Interviewer: How does an antibody grip a helical face where hydrophobic side chains lie beside charged ones? That is the problem on this bacterial mRNA interferase, a type II toxin of the RelE/StbE family.

The target sequence: MAAYRVVLTPAAERQLAKMPHQAREMVAAVLVALGTNPRPTGCIKLSGTEDLWRIRVRQYRVIYQILDAELIVTIVKVGDRKDVYR

The starting Fv: VH: QVQLVQSGAEVRKPGASVTVSCKTSGYTFTSHSIVWVRQAPGQGLEWMGVIYTLNGDTYFAQKFKGRVTLTRDTSTSTVFMELSSLRSDDTAIYYCARGLYSGGIIVYLDAGDFWGQGTLVTVSS VL: DIVMTQSPLSLPVTPGEAASISCRSSQSLTVIDDASLLDWYLQKPGQSPQLLIYLISNRATGVPHRFSGSGSGTEFTLKISRVEAEDVGVYYCMQSLGPPTFGQGTKVEIK

Designer: It has to cover the nonpolar surface while accommodating the charges. All structures and binding outcomes here are computed, not measured. Numbering is sequential along each chain, and binder residues carry VH or VL.

Interviewer: Is binding tighter or looser after VH G103A+L109F+D110A?

Designer: Neither, really, in the prediction. VH positions 109 and 110 lose their contacts with target E25 and H21, while VH L100 gains one with A28. Removing an acid near E25 may offset the lost bonds. The parent sequence stays.

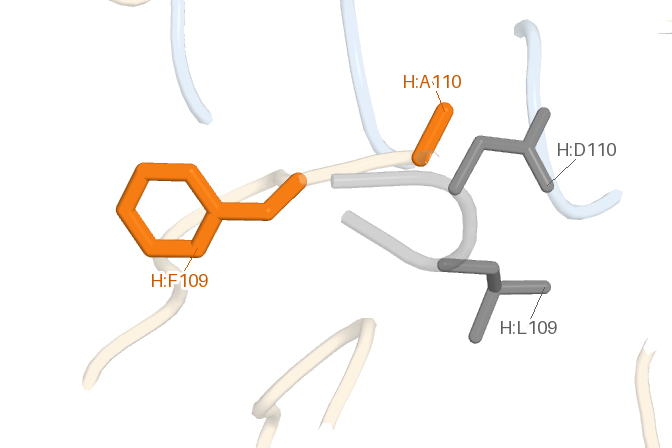
VH L109F and D110A, with old side chains gray and new ones orange; target residues, blue in close-ups, are too distant to appear. Throughout, dashed lines are the polar contacts of just the one model drawn; the text counts only contacts that most of the models share.

Interviewer: Would VH D110E with VL I32L+L37F tighten or loosen the grip?

Designer: Loosen it, the model says. VL I32 packs against target V30 and I55, and VL L37 against E25, M26 and A29. Reshaping both may spoil the fit, but the variant has no reliable placement to inspect.

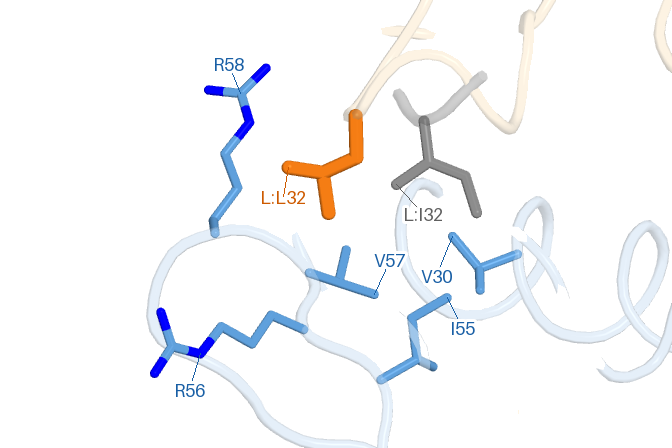
VL I32L, overlaid on the parent pose near target V30, I55 and R58.

Interviewer: Does VL I32P bind more tightly than the parent sequence?

Designer: No, predicted binding is far weaker. Proline shortens the side chain's reach toward target V30 and I55 and constrains the backbone of CDR-L1. Either effect could explain it.

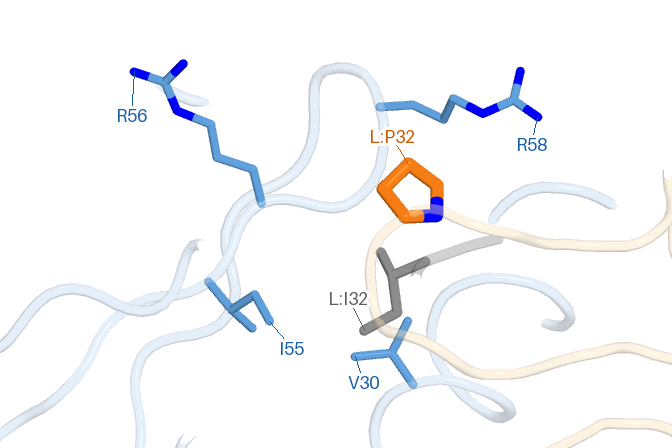
VL I32P, overlaid on the parent pose near target V30 and I55.

Interviewer: Could VH Y52H+I105V with VL S96T cost some grip?

Designer: Yes, the modelled grip loosens. The original residues only graze the target, VH Y52 at R24, VH I105 around V6 and VL S96 at E25, so their contacts explain little.

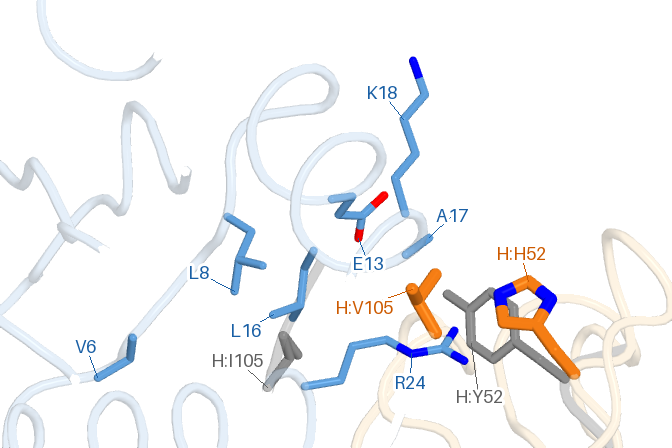
VH I105V and Y52H, overlaid on the parent pose near target V6, L8 and R24.

Interviewer: Tighter or looser after VH Y52Q+I105L with VL D33E?

Designer: Looser, as computed. VL D33 hydrogen-bonds to the backbone of target T41, and a longer acid may miss it. The two VH mutations could equally be responsible.

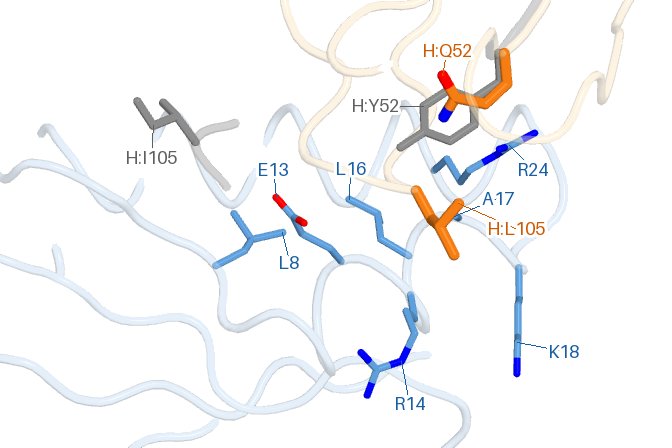
VH I105L and Y52Q, overlaid on the parent pose near target L8, E13 and R24.

Interviewer: Would VH D57E+L109D with VL L97V tighten or loosen the hold?

Designer: It is predicted to loosen. VH L109 lies against target E25, where an aspartate would probably be repelled, and valine may fall short of target M26, which VL L97 covers.

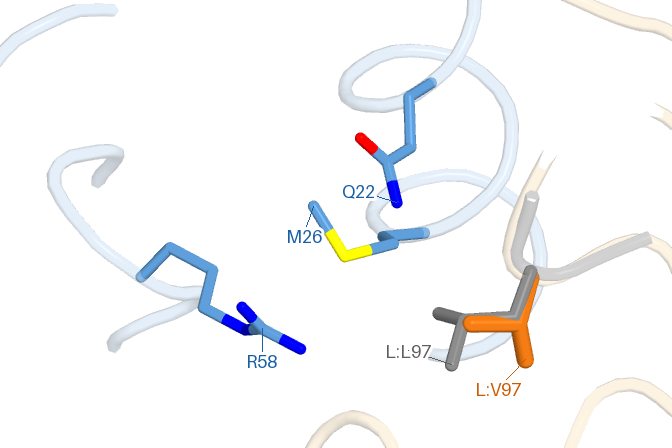
VL L97V, overlaid on the parent pose near target Q22 and M26.

Interviewer: Does VH I106V+D110N with VL S96K bind more tightly than the parent sequence?

Designer: Yes, it is expected to. VL K96 forms a salt bridge with target E25, which serine only brushed. VH N110 gives up the aspartate's hydrogen bond to target H21 but removes a negative charge beside E25, and VH V106 lightly touches V32. Charge matching is a plausible cause, though no mutation is isolated. This becomes the parent sequence.

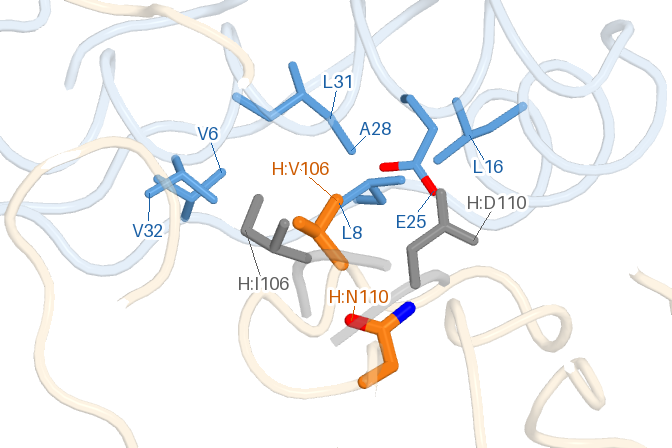
VH I106V and D110N, with target E25, A28 and V32.

Interviewer: Could VL V31N cost some grip?

Designer: Yes, a great deal in the prediction. VL V31 rests on target M26 and V30. An amide there would probably shed water without finding hydrogen-bond partners.

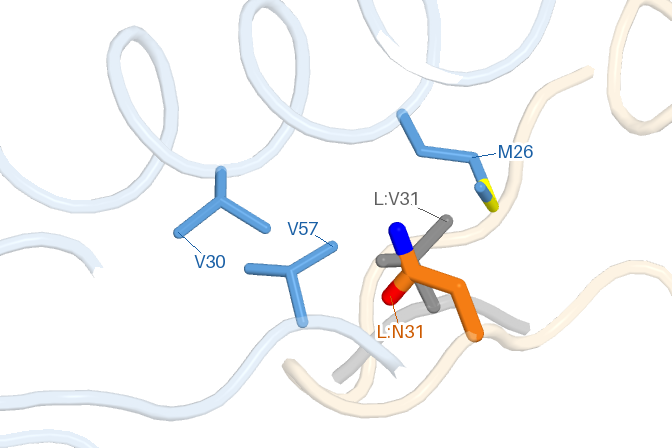
VL V31N, overlaid on the parent pose near target M26, V30 and V57.

Interviewer: Tighter or looser when VL V31N comes with VH L54Y+D113E?

Designer: Far looser, by the model. Neither VH position has a lasting target contact in the parent sequence, and the VL mutation already has this effect alone.

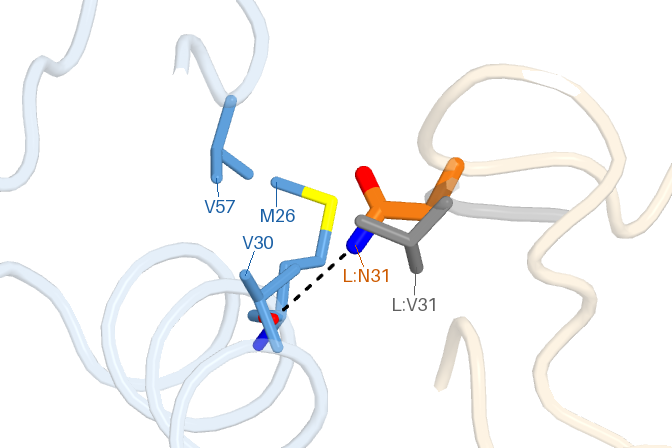
VL V31N, with target M26, V30 and V57.

Interviewer: Would VH V50Q+G104D+Y108I tighten or loosen the grip?

Designer: Loosen it sharply, the prediction says. VH V50 now packs against target H21 and VH Y108 against V32, while VH G104 sits near E13. Altered packing or an acid facing an acid could be at fault, but the variant's position is too uncertain to tell.

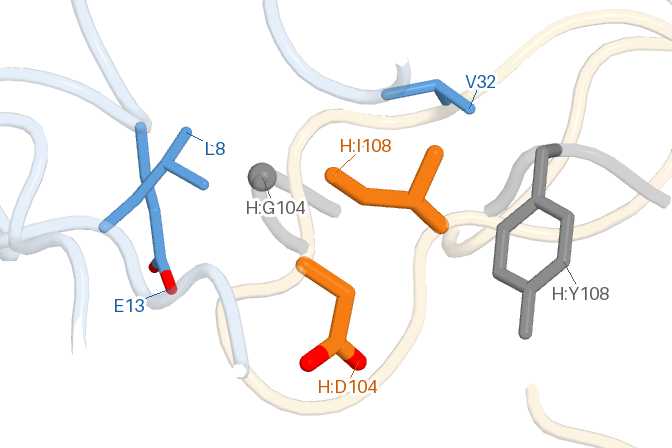
VH Y108I and G104D, overlaid on the parent pose near target L8, E13 and V32.

Interviewer: Does VH Y52R with VL L37S+G98S bind more tightly than the parent sequence?

Designer: No, computed binding is much weaker. VH Y52 now hydrogen-bonds to target H21 and leans on R24, so arginine would bring like charges together. Serine also removes most of the nonpolar surface that VL L37 lays over target M26 and A29. Both may contribute.

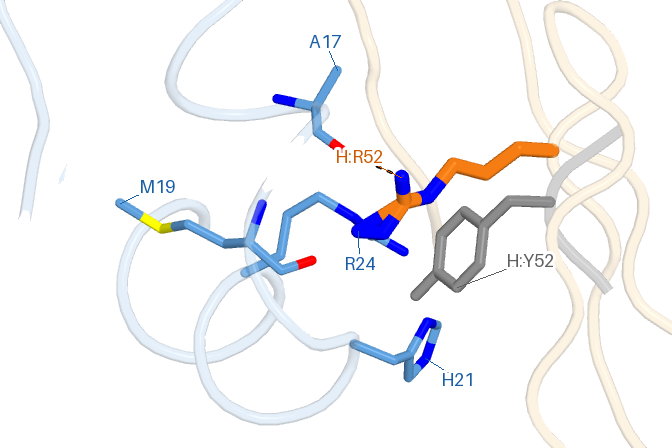
VH Y52R, with target H21 and R24.

Interviewer: Could VH Y59K with VL L37Y+G98Q cost some grip?

Designer: Yes, the predicted loss is large. VH Y59 packs against target H21 and hydrogen-bonds to Q22, which lysine may not reproduce. Tyrosine could also be too bulky for the space VL L37 occupies against the helix.

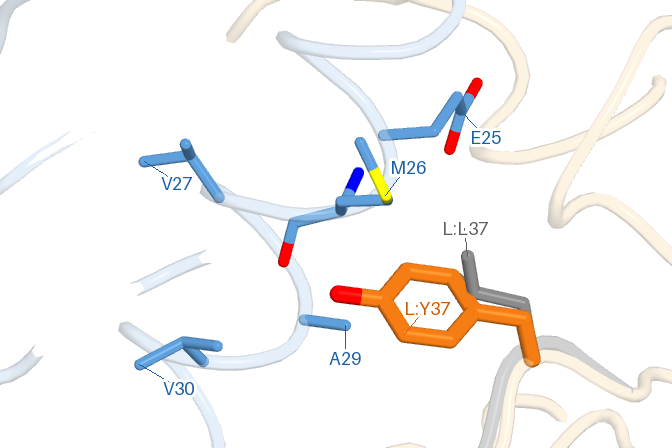
VL L37Y, overlaid on the parent pose near target E25, M26 and A29.

Interviewer: Tighter or looser after VL S36M?

Designer: Tighter, as modelled. Neither serine nor methionine keeps a target contact, yet neighboring VL A35 gains packing against target A29 and V30, and VH L109 against A28. The effect looks indirect, perhaps through the shape of CDR-L1. The mutation joins the parent sequence.

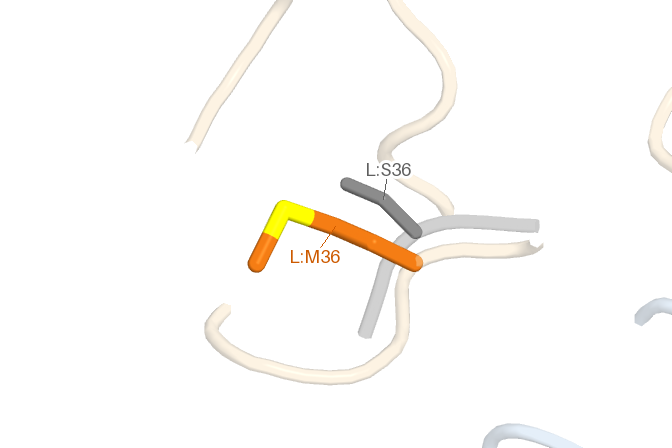
VL S36M, with no target residue close enough to show.

Interviewer: Would VH Y52Q+G104Y+L109Y tighten or loosen the hold?

Designer: Loosen it greatly, in the prediction, and the binder shifts. VH Q52 loses the tyrosine's contacts with target H21 and R24, and VH Y104 lacks the glycine's backbone hydrogen bonds to L8 and E13. VH Y108 and Y109 reach target H21 and E25, apparently without compensating, while VL D33 loses its bonds to T41.

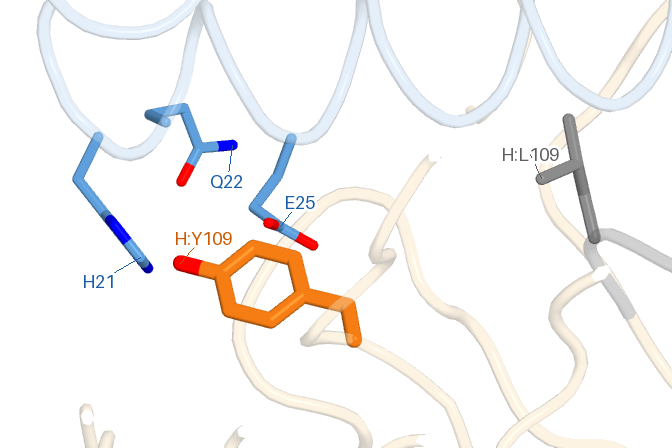
VH L109Y, with the parent overlaid on the variant pose near target H21, Q22 and E25.

Interviewer: Does VH S33N+Y108F with VL D33N bind more tightly than the parent sequence?

Designer: Yes, predicted binding is tighter, although the new side chains hardly meet the target. VL N33 lets go of target P40 and T41, and backbone bonds to E13 and Q22 disappear elsewhere. In exchange, VL D34 hydrogen-bonds to target N37, VL T30 to the R58 backbone, and the VH L109 backbone to E25. The loops may simply settle better, with no single mutation clearly responsible. All three enter the parent sequence.

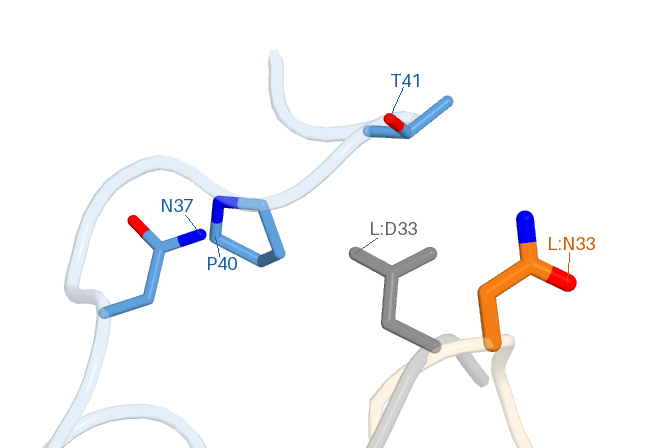
VL D33N, with target N37, P40 and T41.

Interviewer: Could VH I105M with VL T30L+V31L cost some grip?

Designer: Yes, the computed grip loosens greatly. VH I105 packs against target V6, L31 and V32, whereas methionine lies against L8 and E13. The bonds from VL T30 to target R58 and VL D34 to N37 vanish. VL L31 still covers target M26 and V30, so the other losses seem likelier causes.

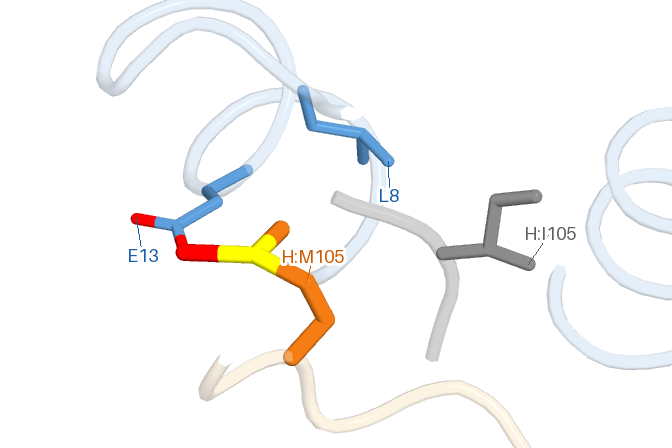
VH I105M, with the parent overlaid on the variant pose near target L8 and E13.

Interviewer: Which design comes out best?

Designer: The one carrying VH S33N+I106V+Y108F+D110N and VL D33N+S36M+S96K. It is predicted to bind far better than the start, with a confidently modelled interface.

Its sequence: VH: QVQLVQSGAEVRKPGASVTVSCKTSGYTFTSHNIVWVRQAPGQGLEWMGVIYTLNGDTYFAQKFKGRVTLTRDTSTSTVFMELSSLRSDDTAIYYCARGLYSGGIVVFLNAGDFWGQGTLVTVSS VL: DIVMTQSPLSLPVTPGEAASISCRSSQSLTVINDAMLLDWYLQKPGQSPQLLIYLISNRATGVPHRFSGSGSGTEFTLKISRVEAEDVGVYYCMQKLGPPTFGQGTKVEIK

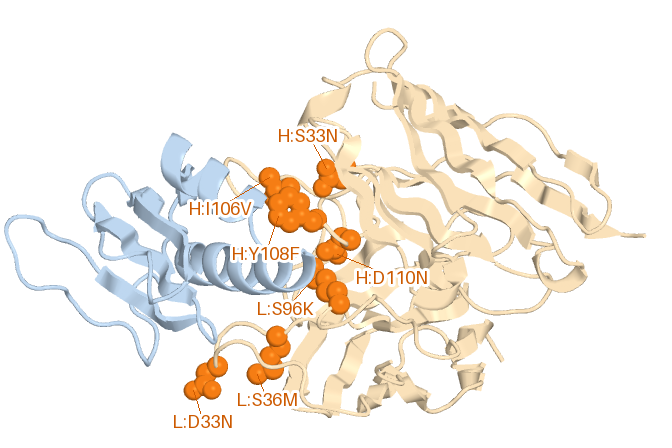
The final complex, with the target pale blue, the binder pale orange and side chains that differ from the start as orange spheres.

Interviewer: What does this target want from a binder?

Designer: The predictions favor aliphatic cover for its hydrophobic face: VL V31, I32, A35, L37, L55 and L97 across target M26, A29, V30, V32 and I55, and VH I105 against V6, L31 and V32. They favor opposite charges at the edge, with VL K96 at target E25 and VH D57 at R24, and tyrosines at VH 52 and 59 around target H21. Hydrogen bonds from VL T30, VL D34 and the VH L109 backbone complete the interface, and a methionine at VL 36 seems to help indirectly.

The clearest things to avoid are asparagine at VL 31 and proline at VL 32. Acids beside target E25 and replacements for VL L37, VH Y52 or VH I105 also look unfavorable, though that evidence comes only from combined mutations.